Scientist: The target is a DUF4242 domain-containing protein from Ramlibacter tataouinensis, possibly just one domain of it. The site spans helices and neighbouring loops, mixing hydrophobic and charged side chains. The binder is a nanobody, and numbering is sequential along each chain.

Target: MALFVIEREFAEQLELTADSVRLVSKINAETGVHWLFSFLSADKKKTYCLYEAPNAEAIREAARRANVPADVIVEVSEFRPESLV

Starting nanobody: EVQLQESGGGLVQAGGSLRLSCAASGRFLEYLRRGWFRQAPGKEREFVAEISGGGSITYYADSVKGRFTISRDNAKNTVYLQMNSLKPEDTAVYYCAASLIFRRRYKYWGQGTQVTVSS

Colleague: All structures and effects here are computed, with outcomes judged by interface scores rather than experiment. Each variant is compared with the baseline, the best design so far.

Scientist: Take nanobody mutations G54E, I101S and R104N. G54's backbone hydrogen-bonds to target D19, I101 rests against target S20, L23, A66 and V68, and R104 bonds to target E12 and E15. What happens?

Colleague: A large predicted loss, with no reliable placement. Stripping a hydrophobic contact and putting an acid near D19 are both plausible causes.

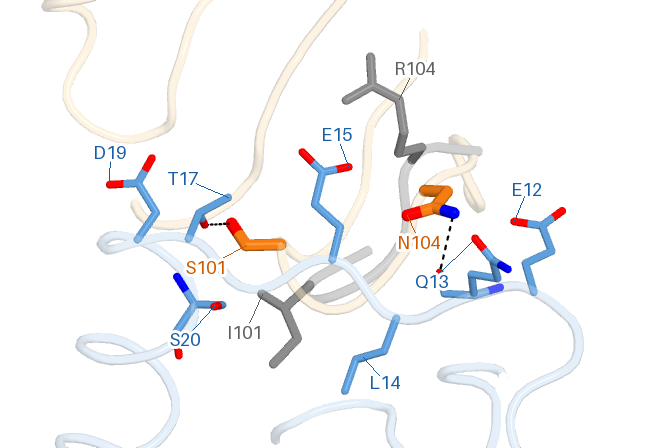
I101S and R104N near target E12, E15 and S20, with old side chains gray, new ones orange and target residues blue. Each close-up shows one of several predicted models, with close polar atoms joined by dashes; the text counts only contacts that most of the models share.

Scientist: And F28V with Y31W? In CDR1, F28 lies against target L23, K26 and I27, and Y31 against target R22, L23 and K26.

Colleague: Predicted binding is much weaker, and the pose is uncertain. Shrinking one side chain while enlarging the other may spoil the fit along this helix.

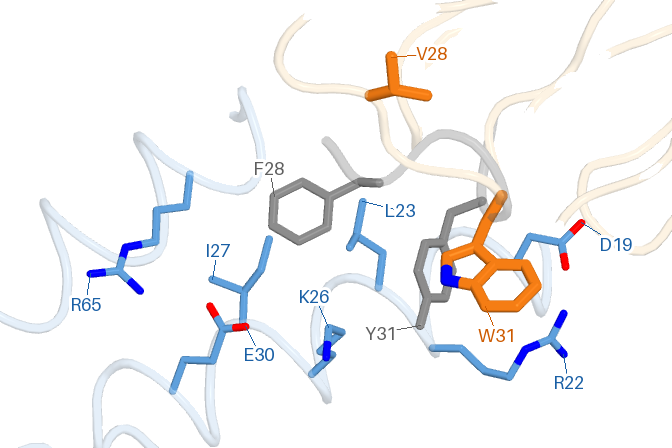
F28V and Y31W overlaid on the baseline pose, near target R22, L23 and K26.

Scientist: What about Y31S, R105Y and Y108P? Y31 covers that helix, R105 contacts target E12, and Y108 grazes target N67.

Colleague: Far inferior by the score. S31 hydrogen-bonds to target D19 and R22, and Y105 meets target F10 and P69. But the nanobody shifts, losing its salt bridge from R33 to target E15 and its CDR2 backbone bonds to D19, which probably outweighs the additions.

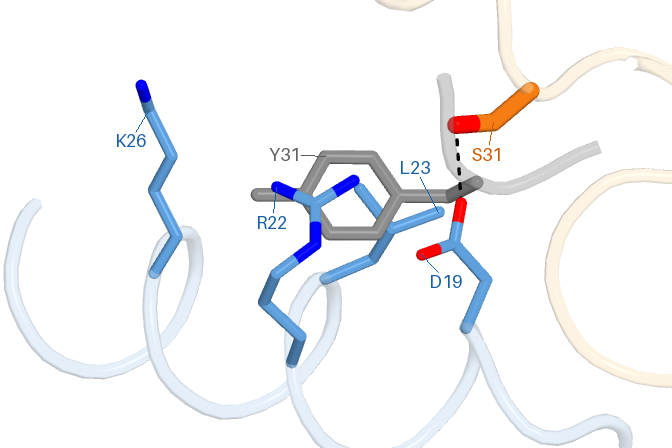
Y31S beside target D19, R22, L23 and K26.

Scientist: Suppose F28I, at the contact with target L23, K26 and I27, comes with G54A, where the backbone bonds to target D19?

Colleague: The modelled interaction gets much weaker, and no dependable pose emerges. Branched isoleucine may fit the helix poorly, though neither mutation is isolated.

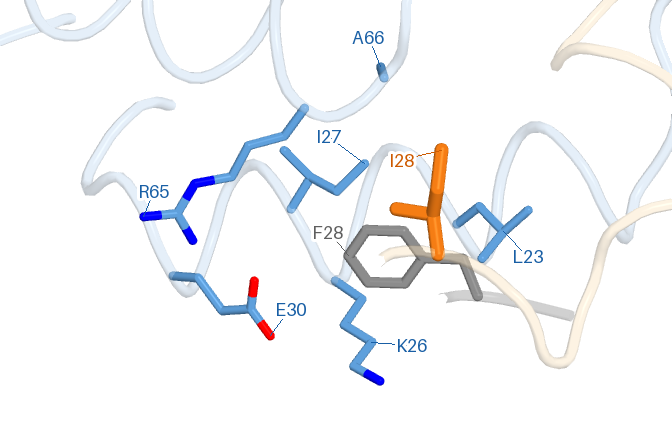
F28I near target L23, K26 and I27.

Scientist: How about R27Y and R105N? R27 forms a salt bridge with target E30 but sits near positive target R65, while R105 touches target E12.

Colleague: That is predicted to diminish binding greatly, leaving the placement unresolved. Both mutations remove a positive charge near a target acid, which may matter.

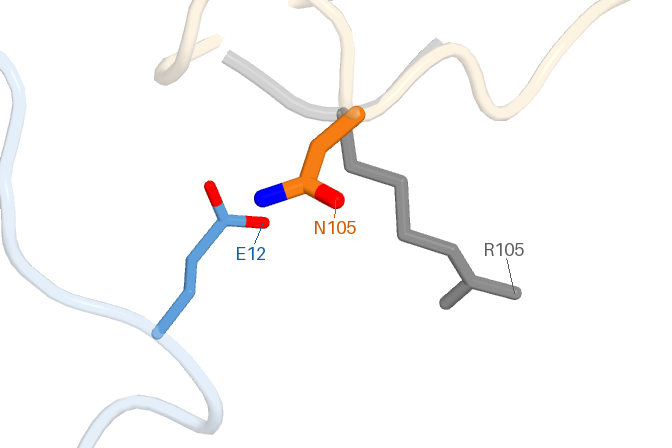
R105N overlaid on the baseline pose, beside target E12.

Scientist: Then F28Y, G54D and L100Y? F28 leans on the helix around target K26, G54 bonds to target D19, and L100 rests on target N67.

Colleague: A large predicted loss. Y28 adds a hydrogen bond to target E30, but Y100 hardly reaches N67. D54 keeps the backbone bond while placing its negative charge beside D19, so repulsion is a likely contributor.

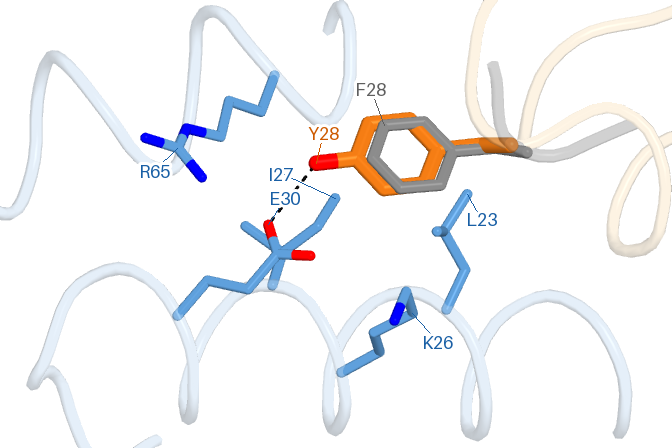
F28Y among target L23, K26, I27, E30 and R65.

Scientist: What of R33N and F102V? R33 pairs with target E15. F102 nestles among target L16, S20, V24 and V68, with backbone bonds to E15 and S20.

Colleague: Predicted binding is far weaker. The pose moves, N33 has no stable partner, and V102 contacts target F10 instead. Valine is probably too small for the ring's pocket, and asparagine cannot form a salt bridge.

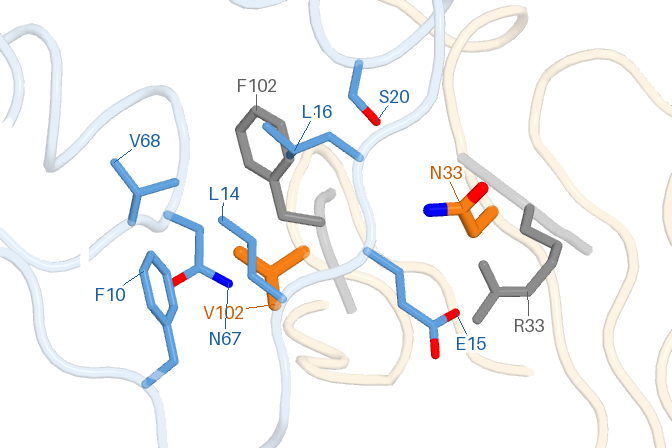
F102V and R33N with target F10, E15, L16 and V68.

Scientist: And I101K with R104H? I101 sits against target L23, A66 and V68, and R104 bonds to target E12 and E15.

Colleague: The variant is far inferior by the score and has no trustworthy pose. Burying lysine's charge in a hydrophobic patch would be costly, and mostly neutral histidine is a poor partner for glutamate.

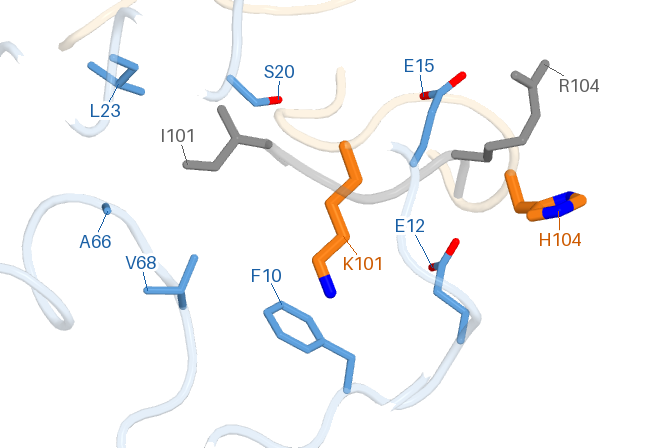
I101K and R104H overlaid on the baseline pose, near target E12, E15, L23 and V68.

Scientist: Consider F28D, L32P and R105N. F28 touches target L23, K26 and I27, L32 has no lasting target contact, and R105 meets target E12.

Colleague: The modelled interaction gets far weaker, without a settled pose. Proline could distort CDR1, but the three effects cannot be separated.

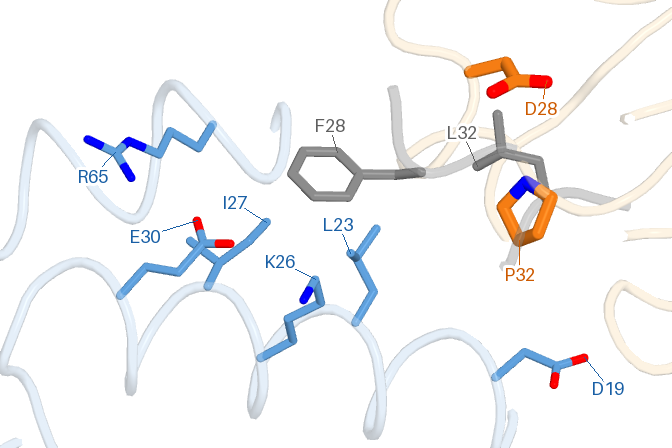
F28D and L32P overlaid on the baseline pose, near target L23, K26 and I27.

Scientist: What about S52V, L100Y and F102M? S52 brushes target D19, L100 contacts target N67, and F102 fills the pocket by target L16 and V24.

Colleague: A large predicted loss, with the placement in doubt. Methionine is hydrophobic, but its flexible chain may not replace a flat ring.

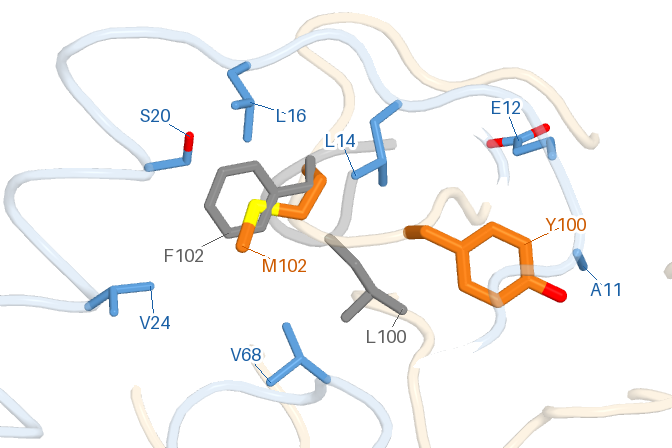
F102M and L100Y with target L14, L16, V24 and V68.

Scientist: And R33K, S52N and G54A? R33 pairs with target E15, S52 brushes target D19, and G54's backbone bonds to D19.

Colleague: This is predicted to boost binding, and it becomes the baseline. K33 keeps the salt bridge, N52 still only brushes D19, and A54 keeps the backbone bond. Those unchanged contacts don't explain the gain, but alanine at 54 is evidently tolerated here.

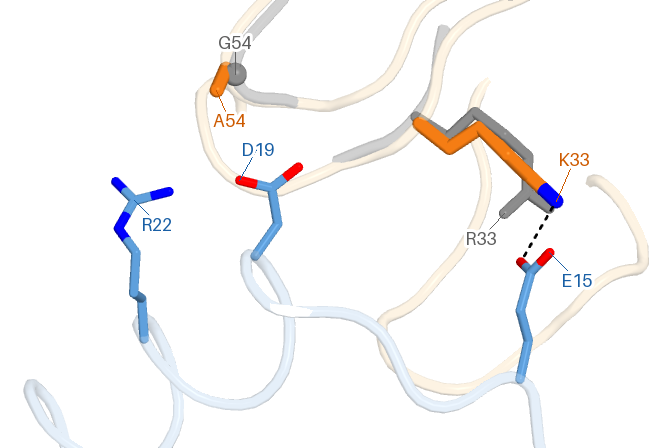
G54A and R33K near target E15, D19 and R22.

Scientist: On that baseline, what do F28D and R105S do? F28 still lies on target L23, K26 and I27, and R105 touches target E12 and bonds to it through the backbone.

Colleague: The modelled interaction gets stronger, so both are carried forward. D28 keeps the L23 contact and forms a salt bridge with K26, while S105 adds a second hydrogen bond to E12. Either could help. The earlier loss with F28D may therefore reflect its accompanying mutations or the different baseline.

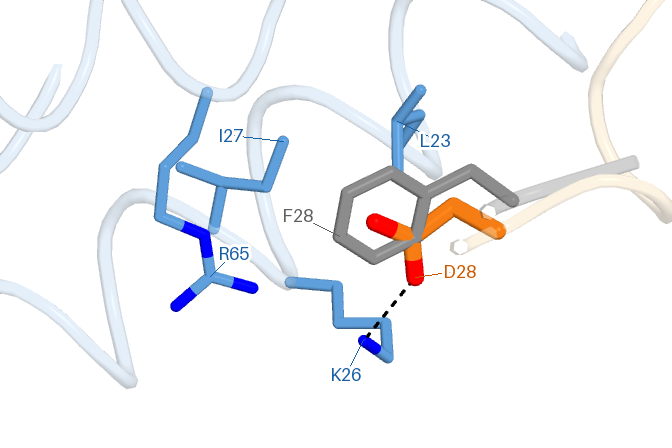
F28D beside target L23, K26, I27 and R65.

Scientist: Now D28I, K33R and S105R? D28 pairs with target K26, K33 pairs with target E15, and S105 bonds twice to target E12.

Colleague: Far inferior by the score. I28 moves toward target I27, R65 and A66, and R105 touches E12 without those bonds. R33 keeps its salt bridge, and the nanobody's E30 picks up K26, but that apparently cannot offset the lost polar contacts and reduced packing by Y31 and F102.

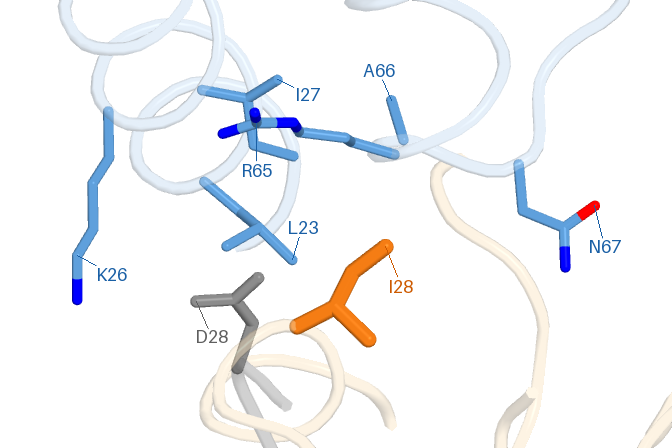
D28I near target K26, I27, R65 and A66.

Scientist: What about just K33R and N52S, restoring the starting residues? K33 pairs with target E15, and N52 grazes target D19.

Colleague: Predicted binding is weaker. Both contacts persist, but amid other rearrangements Y31 loses target K26 and F102 loses target V68. At least one of K33 and N52 seems to help, perhaps by seating the other loops.

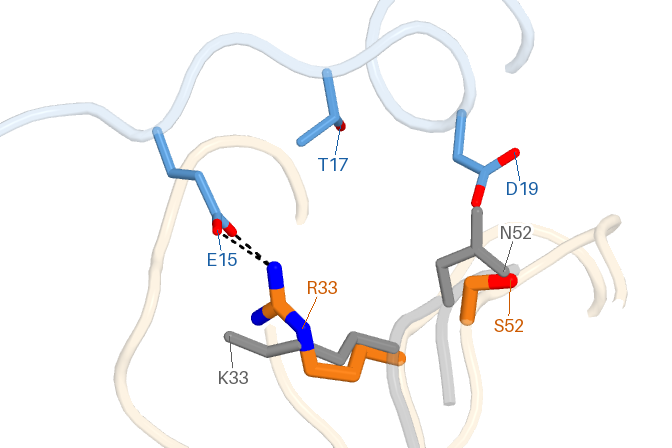
K33R and N52S near target E15, T17 and D19.

Scientist: And D28W, R103Y and Y108Q? D28 pairs with target K26, R103 lies on target F10 and E12 and bonds to the backbone of target N67, and Y108 grazes N67.

Colleague: A large predicted loss. W28 packs along the helix and bonds to target R65's backbone, and Y103 still touches F10 and E12. However, the D28 salt bridge and the bond to N67 vanish, as does L100's contact there. Added bulk seems a poor trade for them.

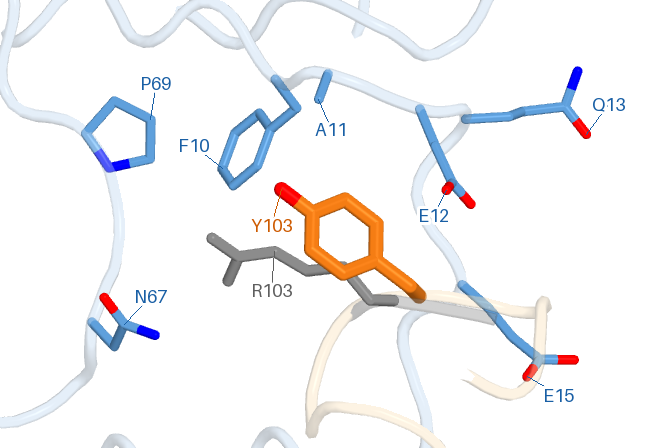
R103Y among target F10, E12, N67 and P69.

Scientist: How do G53N and F102D fare? G53's backbone bonds to target D19, and F102 now contacts target L14, L16, S20, V24 and V68.

Colleague: They are predicted to diminish binding sharply, and no credible pose results. Aspartate would bury a charge in a hydrophobic pocket, and asparagine might strain the CDR2 turn.

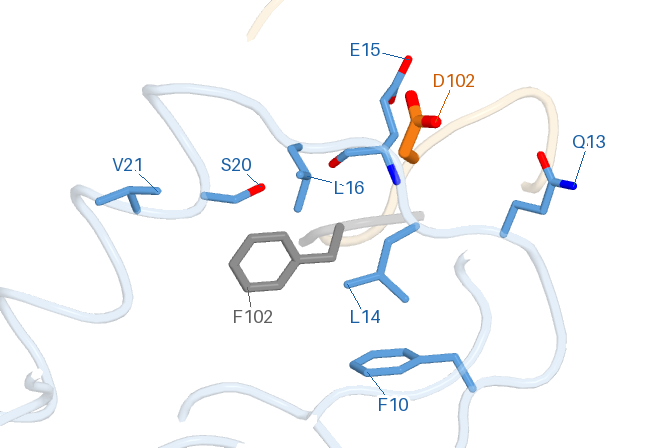
F102D overlaid on the baseline pose, near target L14, L16 and S20.

Scientist: What about Y31K and L100A? Y31 rests on target R22, L23 and K26, and L100 on target N67.

Colleague: The modelled interaction gets much weaker, with no clear placement. Lysine would face two positive residues, and alanine may be too short to reach N67.

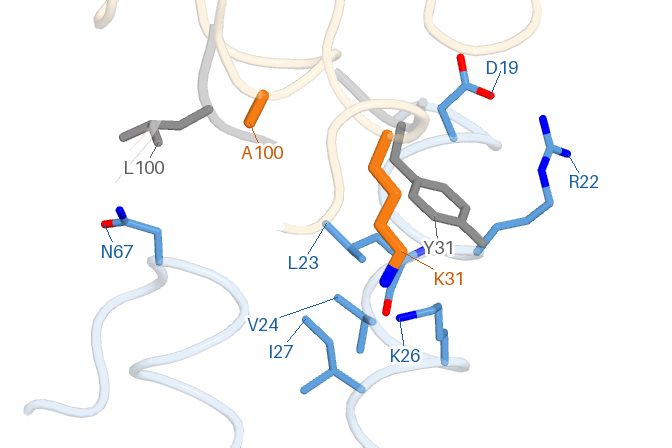
Y31K and L100A overlaid on the baseline pose, near target R22, K26 and N67.

Scientist: And F102V with R104Q? F102 occupies its pocket, while R104 at this point has only its backbone bond to target E12.

Colleague: Predicted binding is far weaker, and the pose is unreliable. Glutamine could in principle keep a backbone bond, so suspicion falls on the lost ring.

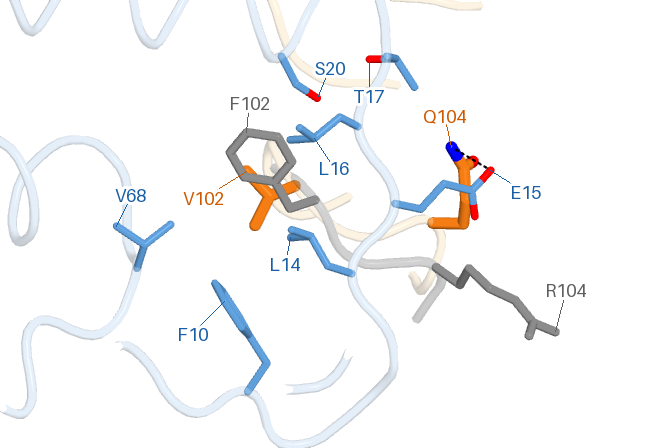
F102V and R104Q with target L14, E15, L16 and V68.

Scientist: Which design is best overall?

Colleague: The one carrying F28D, R33K, S52N, G54A and R105S. It is far superior to the start by the score, with a confidently predicted interface.

Final nanobody: EVQLQESGGGLVQAGGSLRLSCAASGRDLEYLKRGWFRQAPGKEREFVAEINGAGSITYYADSVKGRFTISRDNAKNTVYLQMNSLKPEDTAVYYCAASLIFRRSYKYWGQGTQVTVSS

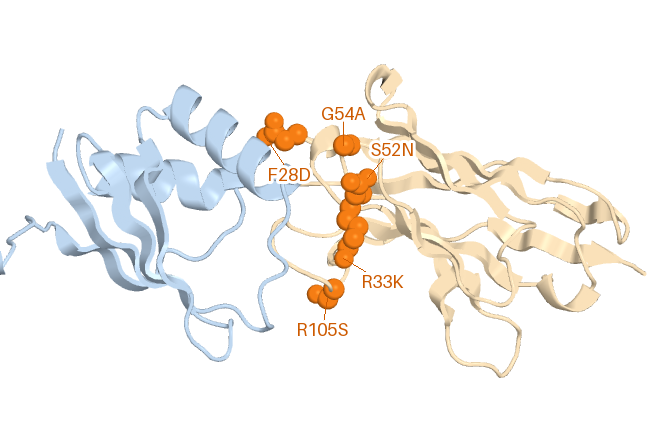
The final complex, with the target pale blue, the nanobody pale orange and side chains that differ from the start as orange spheres.

Scientist: So what does this target want from a binder?

Colleague: The predictions favor a hydrophobic CDR3 centre, with I101 against target L23, A66 and V68, and the F102 ring among target L14, L16, V24 and V68. Beside it, L100 and R103 hold target N67, while Y31 covers the helix at target R22 to K26.

Around that core, they favor matched polar partners: an acid at 28 for target K26, lysine at 33 for target E15, and serine at 105 with the backbone of 104 for target E12. Small, uncharged residues at 53 and 54 offer their backbones to target D19, with asparagine alongside at 52.

They disfavor shrinking or charging 101 and 102, an acid next to target D19, a base at 31, and trading polar bonds for bulk. Since every variant combines mutations, each single-position preference remains an inference.